The target is a polymer-forming cytoskeletal protein from Clostridium sp., or possibly one domain of it.

Target sequence: MENKSDMKISGSGSISSGVYNDIKISGSGGILGDVDCNDIKISGSASCKGEIKANNLKVSGSSSFYKDVEVKEFLKIM

Starting nanobody: QVQLVESGGGLVQPGGSLRLSCAASGSLSGMSITGWYRQAPGEQRESVASMLSRTAAAYADSVKGRFTISRDNAKNTVALQMNSLKPEDTAVYYCHAYRYENGRGYHYWGQGTQVTVSS

A model of the two together, with the target as the first chain:
């Protein structure tokens, strides 16, 4: 696939549906739709409204997930 | 403090099913994440399935479509329904719970229950 973007969201920013490389969300940001990515780290109180497909997922804090997540390698809860 | 106790492990033939249950001595209602991990001899412990919310679950790719996690806060239990079992699913399965409070995460682990899939 072509070059994938890294996404880093802090505060209240949001990520649209799409295919990304690495995603890092903290604070109260969110994911608005379905994402496919390599590594994703979600902390704080983020809102994840779409399905997530990732190789690795790291989760901490009190974030909300509204749809299922598929993890190819590992899920780590920090 | 919460104590977690797994049950339902055992010996089963390939293609068979087992249902694991995890009973908690304290309330699970304060746990933001609950789930199941497994560890085979000589391997690192790996995530199998977790409830990331009341409705959203995360599954390892190797078990998706075969395993189903559920959480019953009224019964204070977390269960893992395991269908179409394979020898590669042989491991000790651990119940896990996570509570986030005042900027800190707290992890609770059960002692584990053995699942063996063998002819």
């Amino acid at each position: 696939m072509e070059n994938k973007s890294d996404m880093k969201i802090s505060g209240s920013g949001s990520i649209s549906s799409g295919v990304y490389n690495d995603i890092k969300i903290s604070g109260s940001g969110g994911i608005l739709g379905d994402v496919d990515c390599n590594d994703i780290k979600i902390s704080g109180s983020a809102s994840c409204k779409g399905e997530i497909k990732a190789n690795n997922l790291k989760v901490s804090g009190s974030s909300s997930f509204y749809k299922d997540v598929e993890v190819k390698e590992f899920l780590k809860i920090m | 403090q919460v104590q977690l106790v797994e049950s339902g492990g055992g010996l089963v033939q390939p293609g068979g099913s087992l249902r694991l249950s995890c009973a908690a001595s304290g309330s699970l209602s304060g746990m933001s994440i609950t789930g199941w991990y497994r560890q085979a001899p000589g391997e690192q412990r790996e995530s199998v399935a977790s409830m990331l919310s009341r409705t959203a679950a995360a599954y390892a790719d190797s078990v998706k479509g075969r395993f189903t996690i559920s959480r019953d806060n009224a019964k204070n239990t977390v269960a893992l329904q395991m269908n179409s079992l394979k020898p590669e699913d042989t491991a000790v399965y651990y119940c896990h719970a996570y509570r986030y409070e005042n900027g800190r995460g707290y992890h609770y682990w059960g002692q584990g229950t053995q699942v063996t899939v063998s002819s």

The site spans the target's strands and loops from Leu57 to Met78. Numbering is sequential along each chain, not by an antibody scheme. All structures and binding effects here are model predictions, not experimental findings. Each mutant is compared with the parent, the best design so far.

## Mutant 1

Q: Binder Leu52 rests against target Phe65 and Val69, Thr55 grazes Phe65, Tyr66 and Asp68, and Tyr100 meets Gly61. What do L52K, T55S and Y100D do?

A: Predicted affinity decreases sharply, with no reliable pose. Placing charged lysine against hydrophobic side chains is one plausible cause.

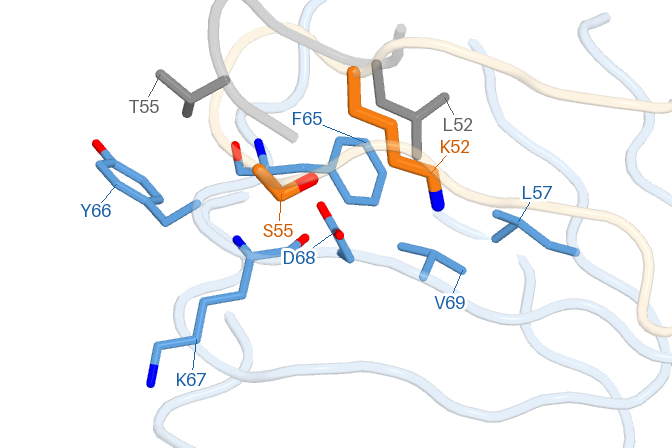
L52K and T55S overlaid on the parent's pose near target Phe65 and Val69, with old side chains gray, new ones orange and target residues blue. Only one of the repeated predictions is pictured each time, with dashes for its possible hydrogen bonds; the text goes by what most predictions agree on, which may be fewer bonds.

## Mutant 2

Q: Binder Ser32, in CDR1, only brushes target Gly61. Does S32A matter?

A: The ranking is essentially unchanged. Alanine makes no lasting contact, suggesting the hydroxyl contributes little here.

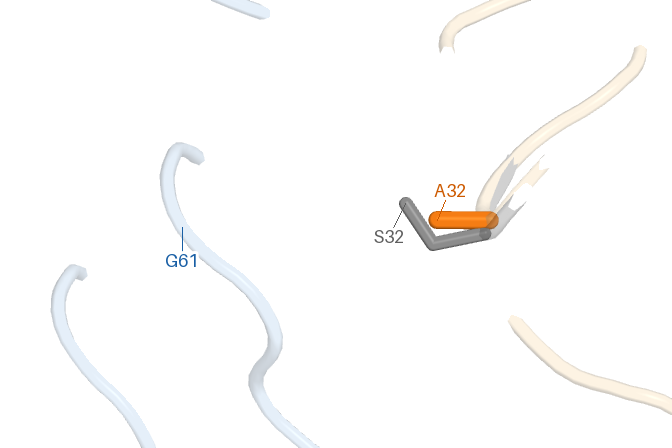
S32A beside target Gly61.

## Mutant 3

Q: Binder Tyr59 pairs its backbone with target Val69 and Val71. Tyr98 hydrogen-bonds to Gly61's backbone and contacts Ile77, while Tyr100 meets Gly61. How do Y59L, Y98I and Y100T fare?

A: They are predicted to weaken binding, and placement becomes uncertain. Losing three aromatic rings may remove too much contact surface.

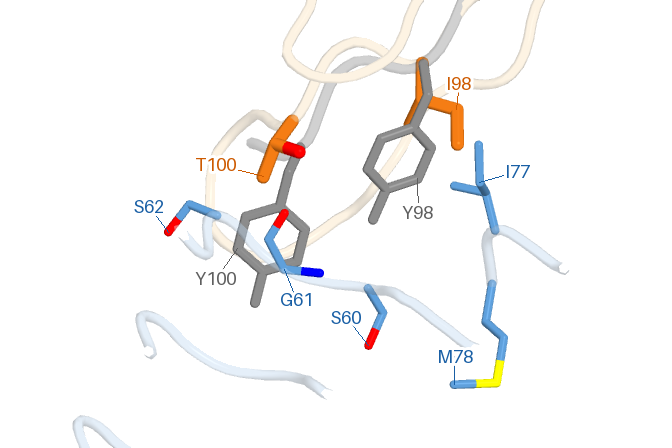
Y98I and Y100T overlaid on the parent's pose near target Gly61 and Ile77.

## Mutant 4

Q: Binder Ala56 sits against target Phe65 and Lys67, His96 against Ile77, and Tyr100 against Gly61. What about A56I, H96L and Y100N?

A: The calculation strongly disfavors them and finds no dependable pose. Isoleucine may crowd alanine's space, though any of the changes could be responsible.

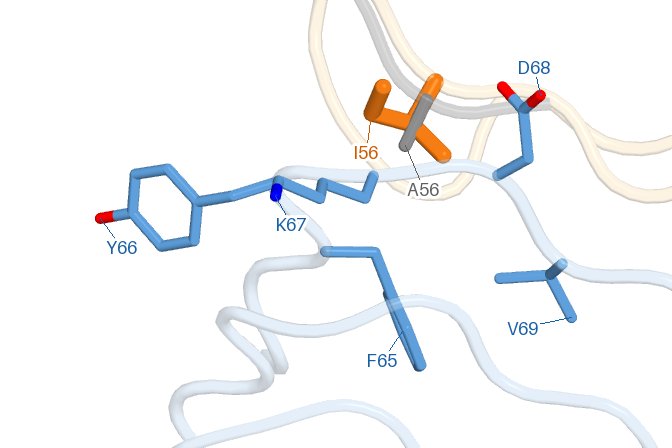
A56I near target Phe65 and Lys67.

## Mutant 5

Q: Binder Tyr59, in CDR2, forms backbone hydrogen bonds with target Val69 and Val71. What does Y59R alone do?

A: Predicted affinity increases. Arginine preserves the backbone pairing and adds a salt bridge to target Asp68, the likely source of the gain. This mutant becomes the parent.

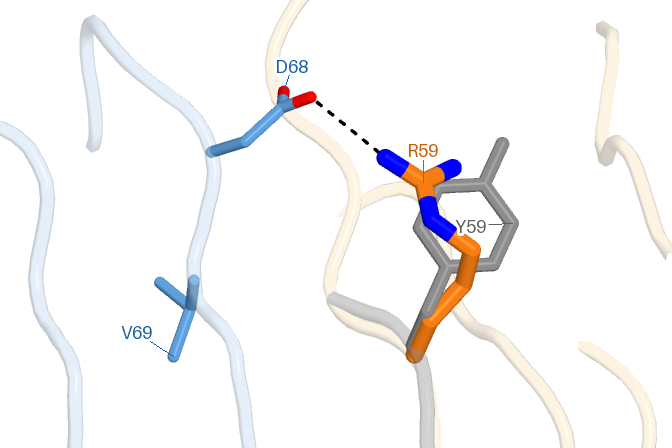
Y59R beside target Asp68 and Val69.

## Mutant 6

Q: Binder Ala57's backbone bonds to target Asp68 and Val69, Arg59 bridges to Asp68, and His107 contacts Ile77. What follows from A57T, R59Y and H107D?

A: The mutant ranks far worse and has no trustworthy pose. It gives up arginine's charge and puts an acid where the binder met hydrophobic Ile77, but these effects cannot be separated.

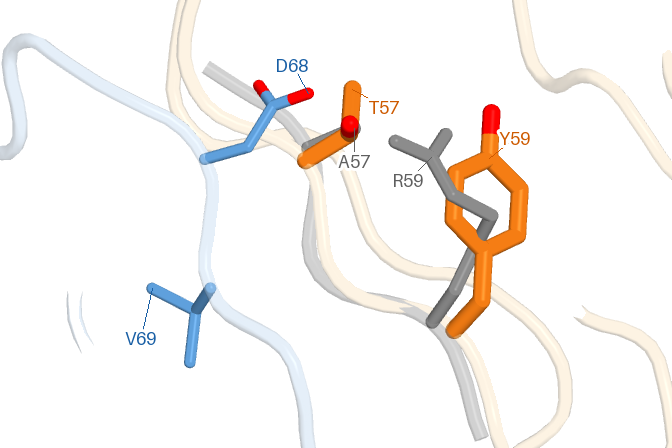
A57T and R59Y overlaid on the parent's pose near target Asp68 and Val69.

## Mutant 7

Q: Binder Ala56 lies against target Phe65, Tyr66 and Lys67, Tyr98 against Gly61 and Ile77, and Tyr100 against Gly61 and Ser62. How do A56W, Y98H and Y100S compare?

A: They are predicted to weaken binding greatly, leaving the pose unresolved. Tryptophan may be too large for position 56, and both CDR3 tyrosines are lost too.

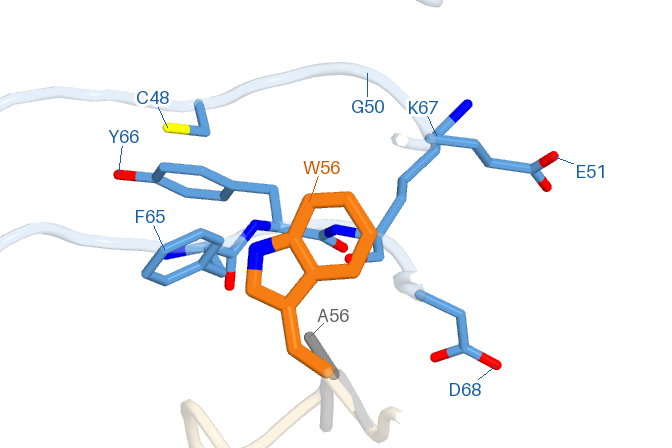
A56W overlaid on the parent's pose near target Phe65, Tyr66 and Lys67.

## Mutant 8

Q: Binder Ser50, in CDR2, scarcely reaches target Leu75 and Ile77. What does S50F do?

A: Predicted affinity stays about level. Phenylalanine nestles against both residues, and binder Ser47 and His107 gain hydrogen bonds to the target backbone. The contacts do not explain the lack of benefit, and the parent stays.

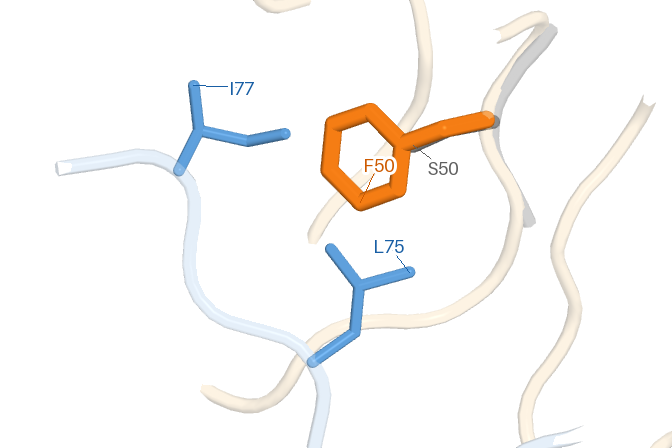
S50F beside target Leu75 and Ile77.

## Mutant 9

Q: Binder Thr55, in CDR2, lightly touches target Tyr66 and Asp68. What happens with T55V?

A: It ranks worse. Valine presses against target Tyr66, Lys67 and Asp68, but binder Ala56 loses Phe65 and Lys67, and Ala57 loses its hydrogen bond to Asp68. The new packing seems to displace its neighbors.

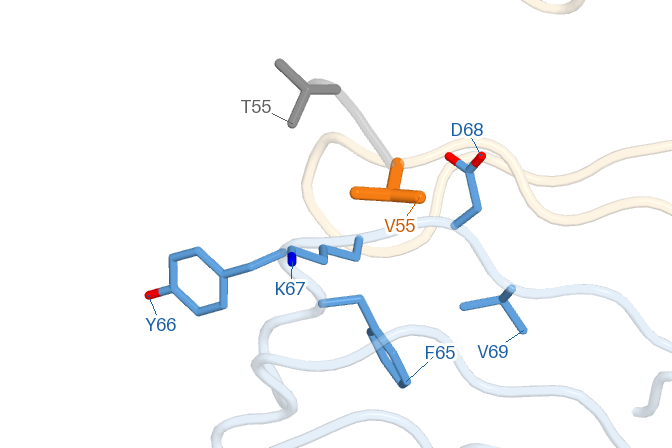
T55V near target Tyr66, Lys67 and Asp68.

## Mutant 10

Q: Binder Ser50 skims target Leu75 and Ile77, Tyr98 contacts Gly61 and Ile77, and Tyr100 contacts Gly61 and Ser62. What of S50Q, Y98I and Y100H?

A: The calculation disfavors them and cannot place the binder reliably. Every mutant replacing Tyr100 has lost its pose, hinting that this residue matters, though it never changes alone.

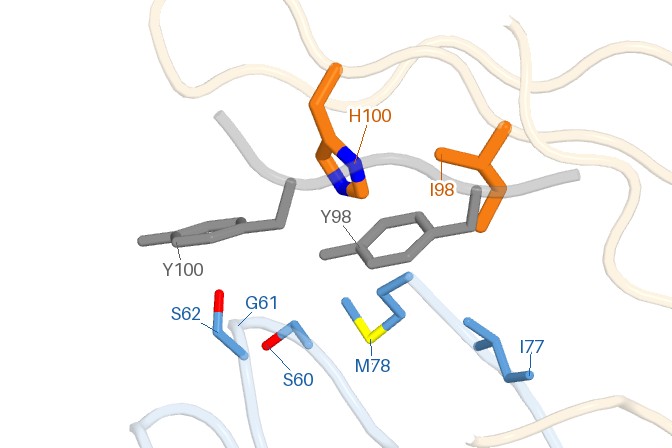
Y98I and Y100H near target Gly61, Ser62 and Ile77.

## Mutant 11

Q: Binder Thr55 grazes target Tyr66 and Asp68, Arg59 bridges to Asp68, and Tyr98 contacts Gly61 and Ile77. How do T55Y, R59Y and Y98V fare?

A: Together they are predicted to strengthen binding, and all carry forward. Tyr55 lies against target Tyr66, Tyr59 retains the backbone pairing, and Val98 keeps Ile77 without the bond to Gly61. Binder Ser32, Ser53 and Tyr100 gain contacts with target Ser62, Phe65 and Ser60, respectively. Aromatic packing and a resettled interface may outweigh the lost salt bridge.

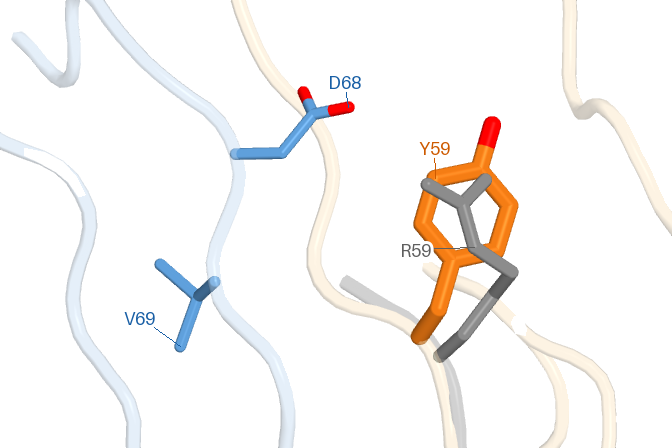
R59Y beside target Asp68 and Val69.

## Mutant 12

Q: Binder Ala56, in CDR2, fits against target Phe65, Tyr66 and Lys67. What does A56H do?

A: Predicted affinity decreases steeply. Histidine hydrogen-bonds to target Tyr66's backbone but loses Phe65, while binder Tyr55 loses Tyr66 and His96 loses Ile77. Together with the isoleucine and tryptophan mutants, this suggests position 56 has little spare room.

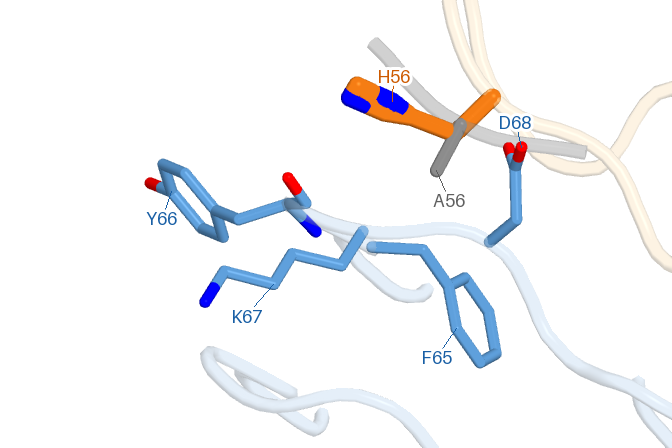
A56H near target Phe65, Tyr66 and Lys67.

## Mutant 13

Q: Binder Ile33, in CDR1, contacts target Ile77, Ser50 skims Leu75 and Ile77, and Gly105 brushes Met78. What about I33F, S50T and G105A?

A: The calculation favors this mutant, making it the parent. Phe33 spans target Val59, Ser60 and Ile77, while Thr50 and Ala105 remain peripheral. Binder Tyr59 gains Asp68, though Ser32, Ser47 and Ala58 lose contacts. Broader hydrophobic coverage is a plausible explanation, but no change is isolated.

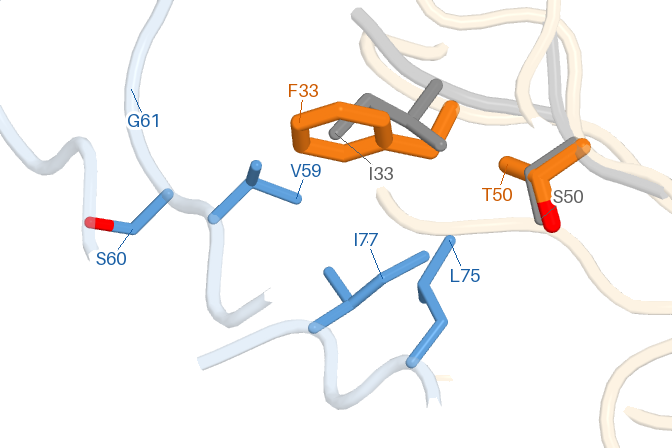
I33F and S50T near target Val59, Ser60, Leu75 and Ile77.

## Mutant 14

Q: Binder Leu52 contacts target Phe65 and Val69, Ser53 bonds to Phe65's backbone, and Tyr59 rests on Asp68 while pairing with Val69 and Val71. What do L52K, S53Y and Y59W do?

A: They rank far worse, without a credible pose. Lysine again faces a hydrophobic patch, and the bulkier rings may disturb CDR2's fit.

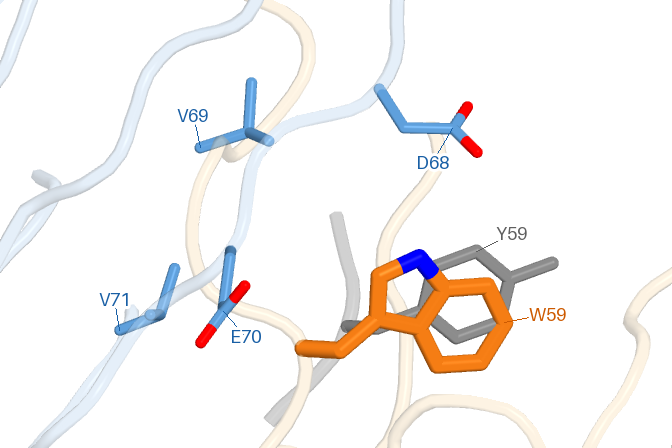
Y59W overlaid on the parent's pose near target Asp68 through Val71.

## Mutant 15

Q: Binder Thr50 skims target Leu75 and Ile77, and Tyr59 contacts Asp68, Val69 and Val71. Tyr100 meets Ser60 and hydrogen-bonds to Met78's backbone. How do T50N, Y59N and Y100F compare?

A: Predicted affinity decreases greatly, and no pose is convincing. Phenylalanine lacks tyrosine's hydrogen-bonding hydroxyl, though either asparagine could also contribute.

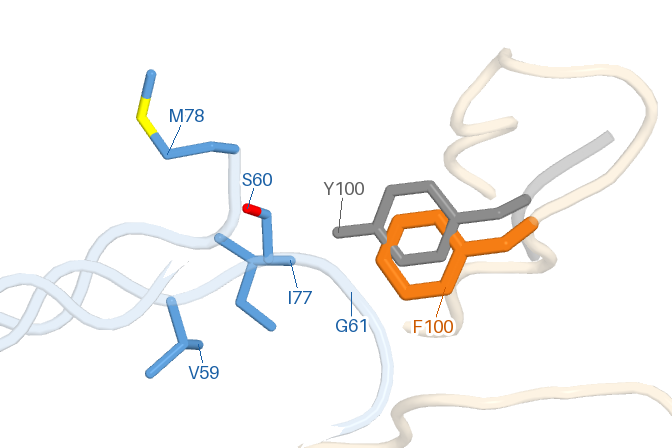
Y100F overlaid on the parent's pose near target Ser60 and Met78.

## Mutant 16

Q: Binder Tyr59 rests on target Asp68 and pairs with Val69 and Val71. What does Y59R do in this parent?

A: It is predicted to weaken binding. Arginine keeps the pairing and bridges to target Asp68 and Glu70, while binder Asp61 loses its packing against Glu70. Tyrosine now has packing that it lacked in mutant 5, so replacing it may cost more.

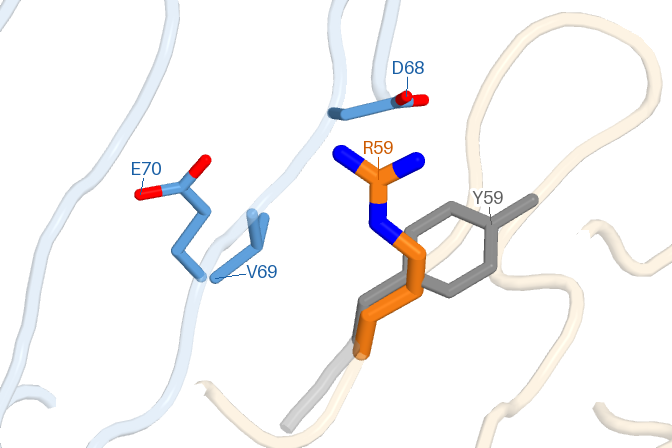
Y59R beside target Asp68, Val69 and Glu70.

## What the target wants

Mutant 13 is the best design overall. It carries I33F, S50T, T55Y, Y98V and G105A, and ranks far better than the start, with a confidently predicted interface.

Final sequence: QVQLVESGGGLVQPGGSLRLSCAASGSLSGMSFTGWYRQAPGEQRESVATMLSRYAAAYADSVKGRFTISRDNAKNTVALQMNSLKPEDTAVYYCHAVRYENGRAYHYWGQGTQVTVSS

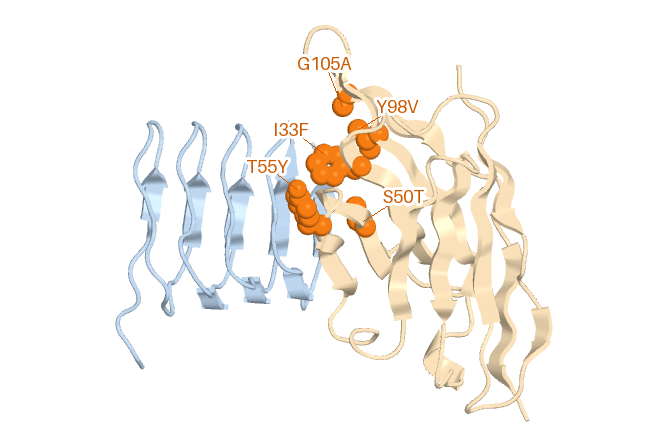
The final complex, with the target pale blue, the binder pale orange and side chains differing from the start as orange spheres.

The predictions favor a binder whose backbone, at positions 57, 59 and 61, pairs with target Val69 and Val71. Beside this, they favor hydrophobic Leu52 against target Phe65 and Val69, Ser53 bonding to Phe65's backbone, aromatic Tyr55 against Tyr66, and a small alanine at 56. Target Ile77 is covered by binder Phe33, Val98 and His107, while Tyr100 reaches Ser60 and Met78. Most of these side-chain preferences are inferred from contacts or combined changes.

The calculations argue against bulk at binder position 56 and valine at 55 and, less directly, against lysine at 52 or replacing Tyr100. At 59, the choice between arginine and tyrosine depends on the surrounding design, with tyrosine favored in the final one.